# Mutating a minibinder against a *Falsiroseomonas bella* protein

The surface covered by this 75-residue minibinder is mostly helical, with a nonpolar stretch bordered by acidic and basic side chains. It belongs to a beta-lactamase-related domain-containing protein from *Falsiroseomonas bella*, and the sequence used may be just one domain. All structures here were predicted, and all binding outcomes were computed from them, not measured.

Target sequence: MGLDSITHILADLLAGMDAQEVMLWRRAVPAPAELLCRVGRPADGALPFPDVENGFAGTRFTEQGHLALAALDAPGGLLVIAARRDAPFGDRDAKALRSVLHALAVSKI

Starting binder: SNEAQMKGMSPAEQAAFLARENEKSKKRYKRVLTKILKRFVPALKKQYGTKSGAAIAKIEKFKKDFRAPIADVVN

A model of the two together, with the target as the first chain:
């Protein structure tokens, strides 16, 4: 799966979730987390890497806005995807992100 | 917001409103994830192959499982 395909997947999430920003990270300890792809409008101030564990799917409220988050182990490390906006997300939003992560992991990005 | 729209509603009216919003959310995510799934289909075919019943079944199971969790979420 190439970067163009990942960008289109994140753009479909951006529109479908009514999000302002969608981000995909990889963390392979001991290396620092790497931002693989981002679409949408960056927040004022840096959004830090969400420190979540494999299998997480949930929501958070932060200074940068409301987040929906999911995390899943993949061959290259932990994948983390986040969507951000000014209104709350729900459990369905986070579970949709987890489904996308599962597909990304199976596709060996 | 849902809270603003539910102001002044009875508990029964609130439950009906939330059920309607839940169904709208299910339909939206079914559409969104179907669109996204199409971008994965070539990679799934490459990984599992397409020449045996077992490979075809794996791809069809993945398609079904990809959308199933969002249908059962309680808001």

The binder's second helix ran from target R92 and D93, past L13 and D12, to M1, while its third helix lay against target K95, A103 and V106. Each step mutated the working design, meaning the best binder so far, and was compared with it.

## 1. K35→I

Binder K35, in the second helix, packed against target D12 and formed a salt bridge with it. The isoleucine variant ranked better and became the working design.

I35 touched target D12 and L13, and the pose shifted, bringing binder R28 into a salt bridge with target D93. Nonpolar packing and this rearrangement probably outweighed the lost charge pair.

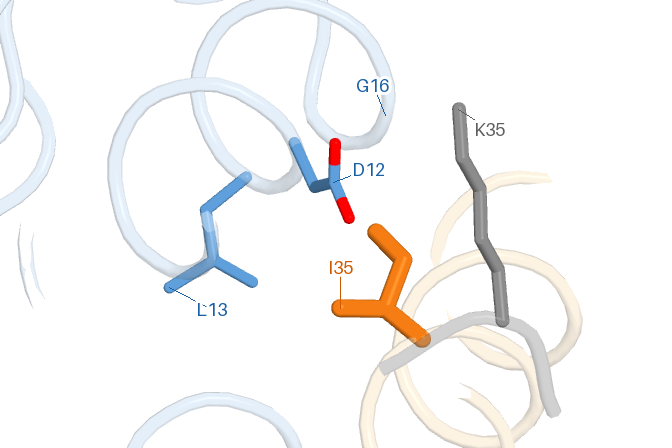
K35→I beside target D12, L13 and G16, with the old side chain gray, the new one orange and target residues blue. Only one of the repeated predictions is pictured each time, with dashes for its possible hydrogen bonds; only those that persist from model to model count as bonds in the text.

## 2. R20→K

Binder R20, also in the second helix, had no lasting contact with the target. Lysine left the ranking essentially unchanged and was not adopted. It too stayed clear of the interface, with the same charge.

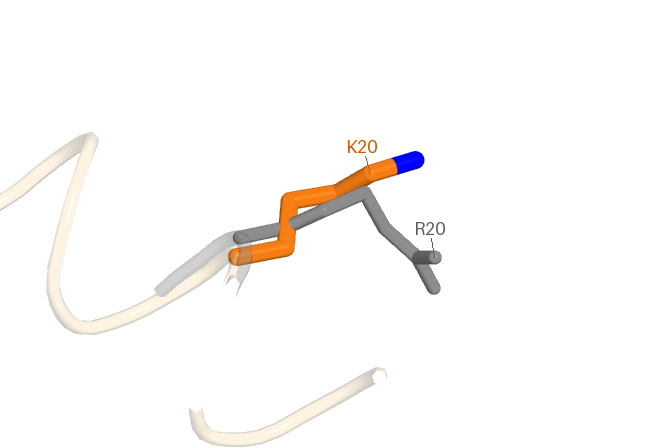
R20→K, with no target residue near enough to draw.

## 3. R31→Q and V73→Y

Binder R31 hydrogen-bonded to the backbone of target G16 and paired with target D18, while V73, in the third helix, grazed target R92. The double mutant ranked worse and was dropped.

Y73 made a backbone hydrogen bond to target R92 and packed on K95. Q31 kept its bond to target G16 but lost the salt bridge, a plausible cost, though neither mutation was tested alone.

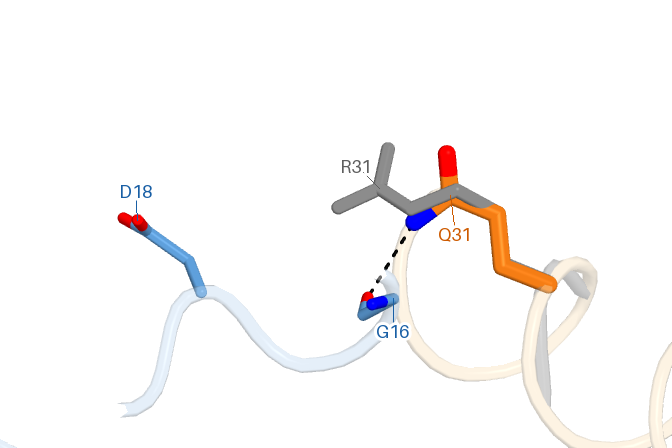
R31→Q near target G16 and D18.

## 4. K26→R and Y29→I

Binder K26 lightly touched target R92, and Y29 rested against target R92 and A96. Together, the mutations were predicted to destabilize the complex greatly, so both were discarded.

I29 kept the same partners, while R26 brought its positive charge close to target R92. Repulsion, loss of the broad aromatic ring, or both could have been responsible.

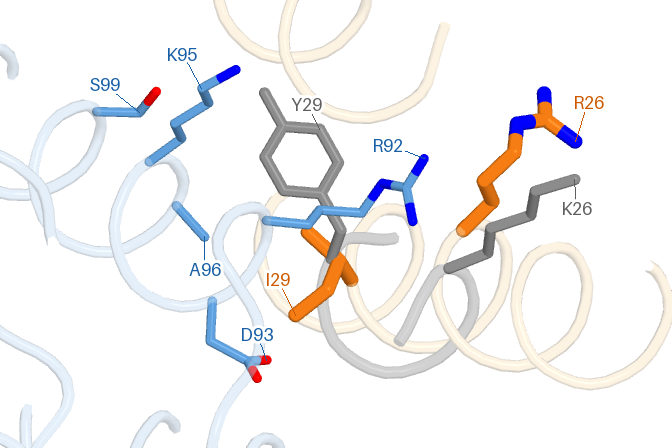
K26→R and Y29→I among target R92, D93, K95, A96 and S99.

## 5. V32→Q and Q47→M

Binder V32 nestled against target L13, M17 and A96, and Q47, farther along the helix, touched target K108. This variant ranked far worse and was set aside.

It could not be placed reliably on the target, so its contacts are unknown. A longer, polar glutamine may fit poorly in valine's nonpolar niche, but this pair alone could not establish that.

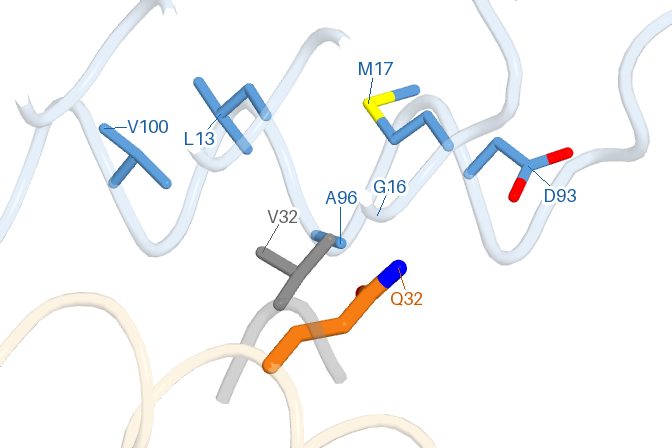
V32→Q among target L13, G16, M17, A96 and V100.

## 6. K38→Q

Binder K38 only brushed target D12. With glutamine, the design ranked about the same, and lysine stayed. Q38 made no persistent contact, suggesting that the original touch contributed little.

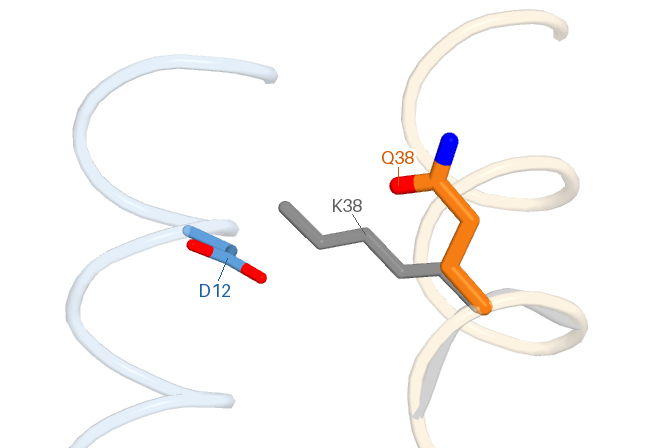
K38→Q near target D12.

## 7. R28→A

Binder R28 packed on target M17 and formed a salt bridge with D93, despite lying near the positive target R85. Trimming it to alanine was predicted to destabilize the complex severely, and arginine was retained.

A28 scarcely reached target D93. Binder S25 also lost its hydrogen bond to target R92, and binder R31 its bridge to target D18. The long side chain apparently supported a wider polar network.

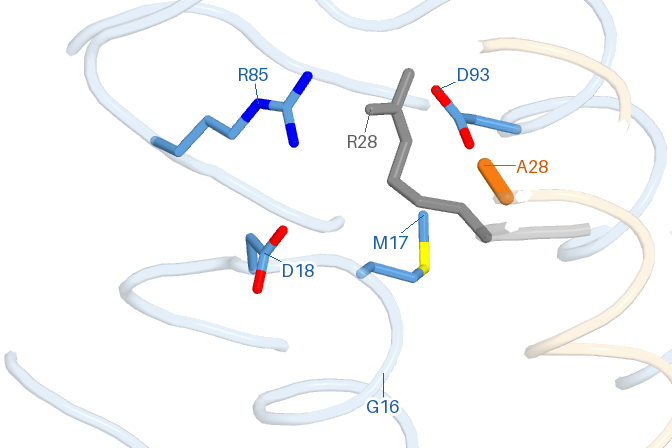
R28→A near target M17, D18, R85 and D93.

## 8. R31→V

This step changed binder R31 alone, the partner of target G16 and D18. The result ranked far worse and was not kept.

V31 still packed on target G16, but a short hydrocarbon side chain can supply neither the hydrogen bond nor the salt bridge. As in step 3, the position seemed to need reach and positive charge.

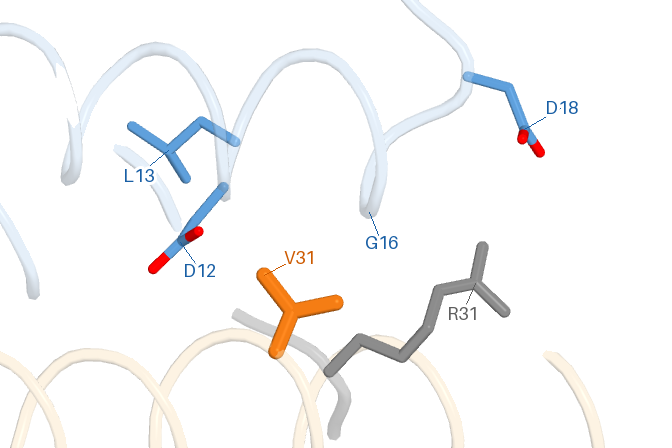
R31→V beside target D12, L13, G16 and D18.

## 9. Y29→R and R31→S

Binder Y29 lay against target R92 and A96, while R31 linked target G16 and D18. Replacing both was predicted to destabilize the complex, and the working design stood.

R29 left target A96 and placed a like charge beside R92, and S31 merely packed on target G16. Binder N22 and S25 lost their hydrogen bonds to target R92. Either mutation could have contributed.

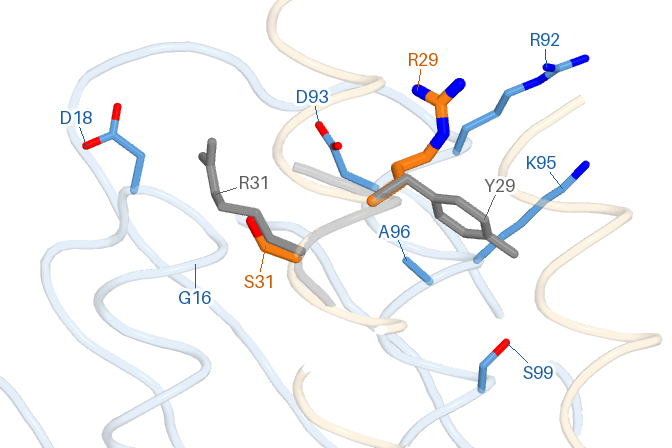
Y29→R and R31→S near target G16, D18, R92, D93 and A96.

## 10. L33→F and I35→V

Binder L33 skimmed target S99, and I35 packed on target D12 and L13. The pair ranked much worse and was rejected.

F33 settled against target A96 and S99, but V35 lost target L13 and hardly met D12. The pose shifted, and binder R28 separated from target D93. Extra bulk at one position and less at the other may have unseated the helix.

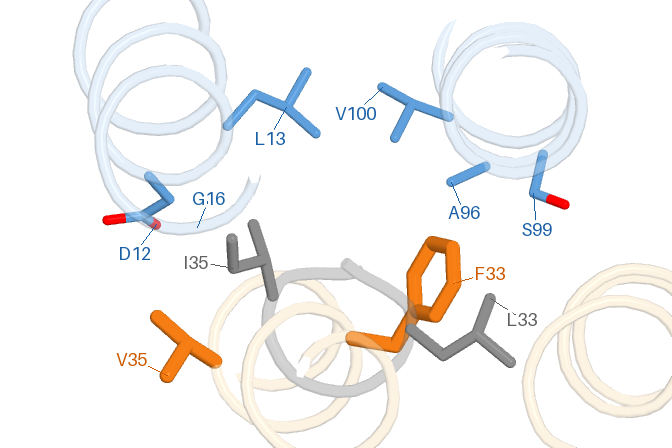
L33→F and I35→V near target D12, L13, A96 and S99.

## 11. I35→F and F62→H

Binder I35 contacted target D12 and L13, while F62, in the third helix, covered target A103 and V106. A large predicted destabilization followed, and neither mutation was carried forward.

No dependable pose emerged. Phenylalanine may have crowded position 35, or histidine may have been too polar for its site.

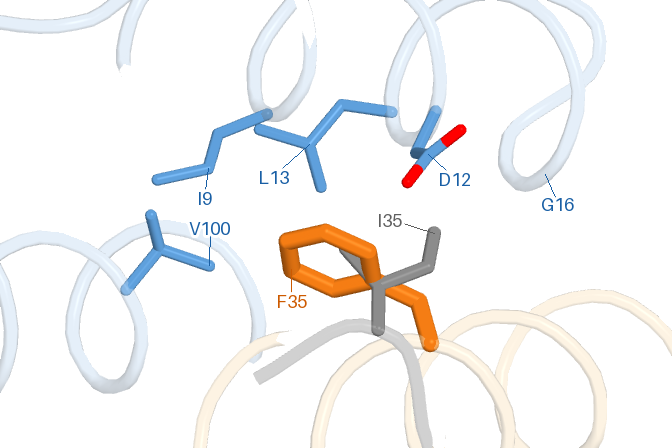
I35→F among target I9, D12, L13, G16 and V100.

## 12. F40→L

Binder F40 spanned target M1, I9, A103, L104 and S107. Leucine ranked far worse, so phenylalanine remained.

L40 touched target V100 but no longer reached L104 or S107. Being nonpolar was evidently not enough, as this broad hollow seemed to need the whole ring.

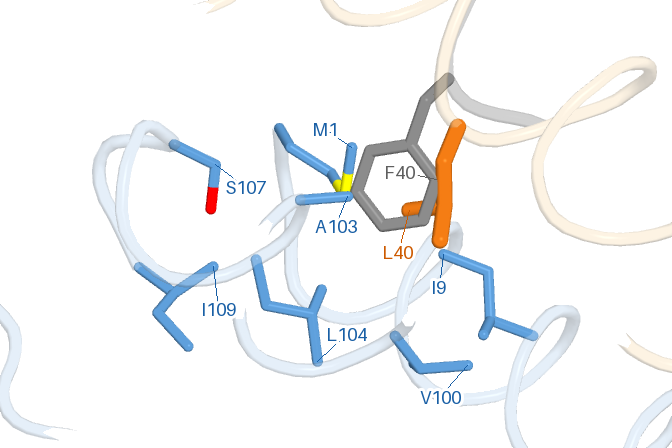
F40→L among target M1, I9, V100, A103, L104 and S107.

## 13. S25→Q and P42→D

Binder S25 hydrogen-bonded to target R92, whereas P42 had no regular target partner. The combination was predicted to stabilize the complex and became the working design.

Q25 hydrogen-bonded to both target R92 and D93 and packed on R92. In the shifted pose, binder R28 traded its bridge to target D93 for a hydrogen bond to the target G16 backbone. Glutamine's longer reach offers one explanation. D42 stayed off the target, but removing a helical proline could also have helped, so the credit cannot be divided.

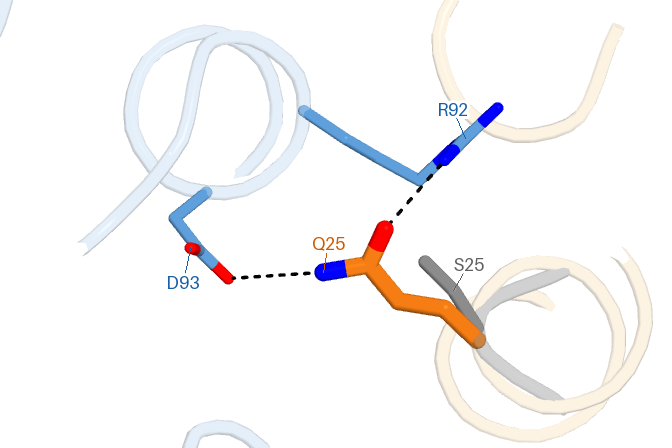
S25→Q near target R92 and D93, with the old binder laid onto the new pose.

## 14. A16→K

Binder A16 sat early in the second helix, away from the target. Lysine made no appreciable difference to the ranking and was left out. It found no partner either, which probably explains the tolerance.

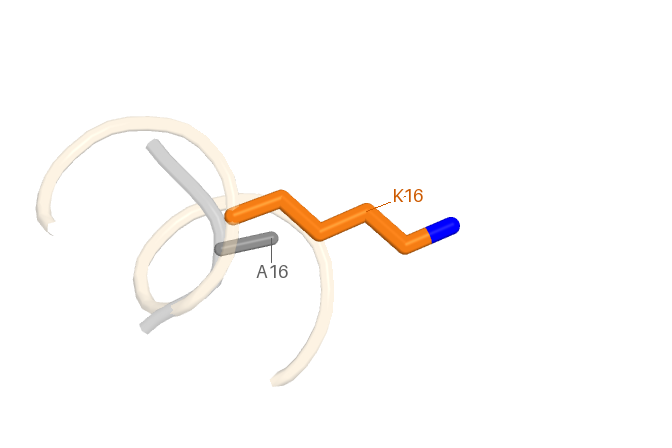
A16→K, with no target residue close enough to show.

## 15. Q25→Y and R39→Q

Binder Q25 bonded to target R92 and D93, while R39 lay along target H8, I9 and D12, forming a salt bridge with the last. These mutations were predicted to destabilize the complex strongly and were abandoned.

Y25 packed on the same target residues without hydrogen-bonding, and Q39 managed only a hydrogen bond to target D12. Both sites lost polar interactions, and either loss might have mattered.

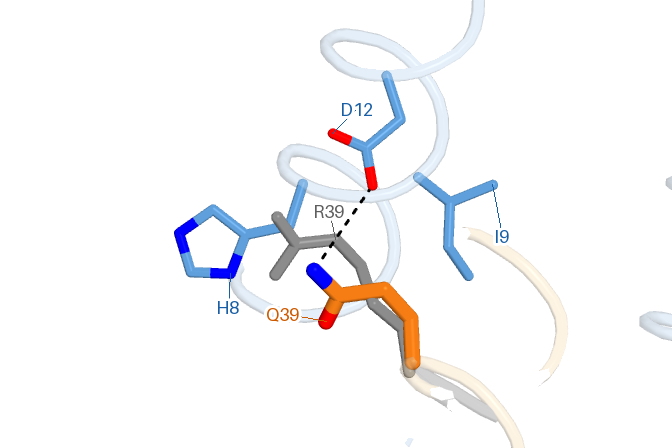
R39→Q beside target H8, I9 and D12.

## 16. A43→V and F62→Y

Binder A43 touched target M1, and F62 packed on target A103 and V106. The variant ranked far below the working design and went no further.

V43 still met target M1, but Y62 left target V106 and only grazed A103. The pose moved, and binder Q25 lost its bond to target D93. The added hydroxyl or the bulkier valine may have disturbed a close fit.

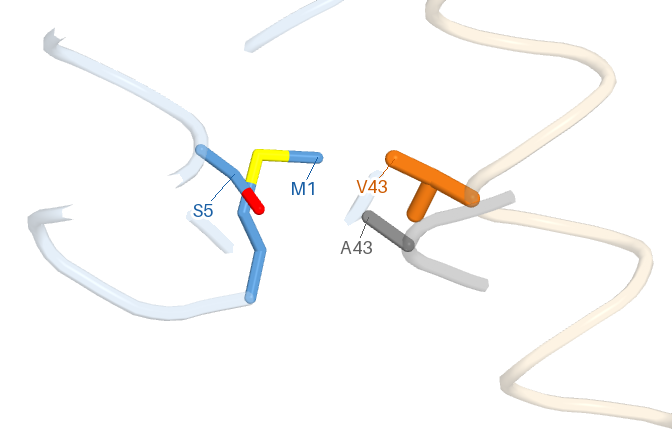
A43→V near target M1 and S5.

## 17. Q25→K

Binder Q25, hydrogen-bonded to target R92 and D93, was now changed alone. Lysine ranked worse, and glutamine stayed.

K25 gained a salt bridge with target D93, but lost the hydrogen bond to R92 and approached the positive R85. This mixed-charge patch seemed to suit a neutral amide, which can both donate and accept hydrogen bonds.

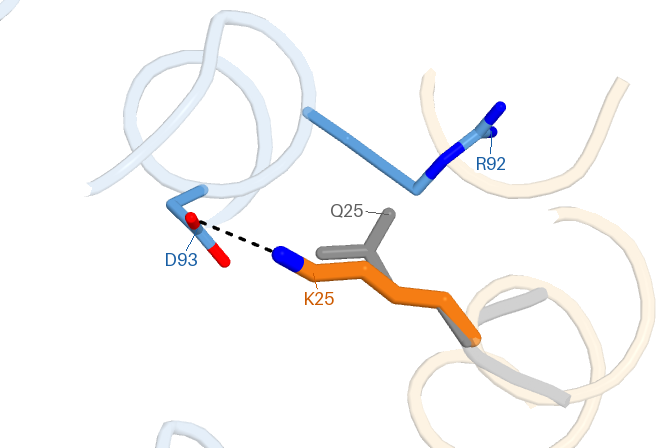
Q25→K beside target R92 and D93.

## 18. Q47→M

Binder Q47 by now made only glancing contact with target M1 and S107. The predicted stability held steady with methionine, which was not adopted.

M47 packed on target M1 and I109, so added contact did not guarantee a gain. This tolerance also points to V32→Q as the likelier problem in step 5, although the working design had since changed.

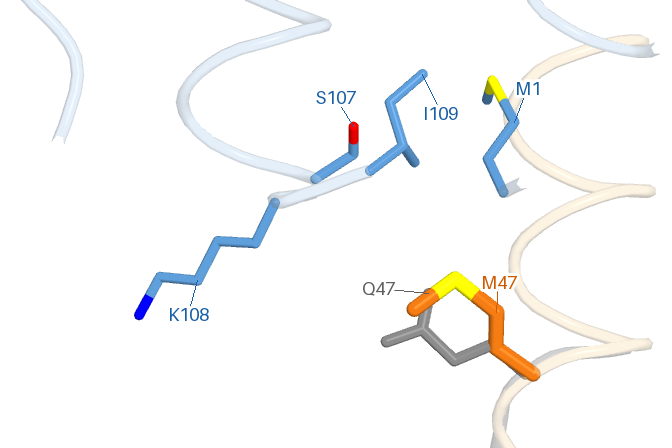
Q47→M near target M1, S107, K108 and I109.

## 19. P69→K

Binder P69, in the third helix, just reached target S99. Lysine was predicted to stabilize the complex and was kept.

K69 packed along target S99 and H102 and hydrogen-bonded to H102. These contacts, perhaps helped by removing proline from the helix, apparently outweighed the loss of a salt bridge between binder D72 and target R98.

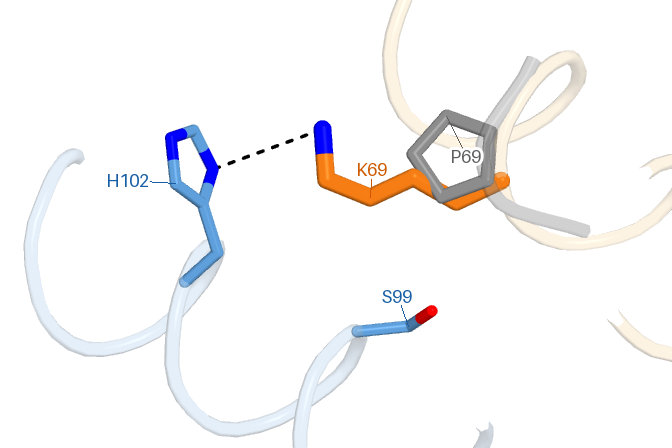
P69→K beside target S99 and H102.

## The resulting design

The best design carried K35→I, S25→Q, P42→D and P69→K. It ranked far better than the starting binder, with a confidently predicted interface.

Final binder: SNEAQMKGMSPAEQAAFLARENEKQKKRYKRVLTIILKRFVDALKKQYGTKSGAAIAKIEKFKKDFRAKIADVVN

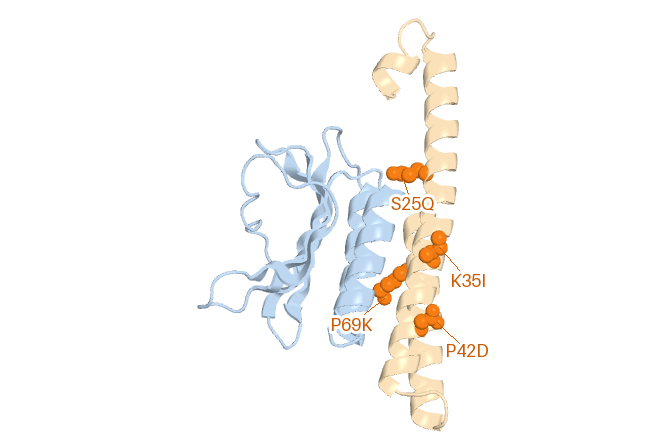
The final complex, with the target pale blue, the binder pale orange and the mutated side chains as orange spheres.

## What the target wants

The predictions favor a closely fitted nonpolar center. Binder F40 needs its ring to span target M1, I9, A103 and L104, supported by I36, which was never mutated. Paired mutations suggest, less firmly, keeping binder V32 compact and Y29 and F62 as they are. Isoleucine is favored over lysine at 35, although it made no steady contact in the final model.

Around that center, the predictions favor long polar side chains on the binder: Q25 for target R92 and D93, K69 for target H102, and probably R39 for target D12. Arginines at 28 and 31 also appear worth keeping, though their contacts varied between poses.

The changes to avoid are shortening those arginines, shrinking F40 and, probably, adding positive charge near target R85 and R92. The mutations tried alone at binder positions 16, 20, 38 and 47 made little predicted difference.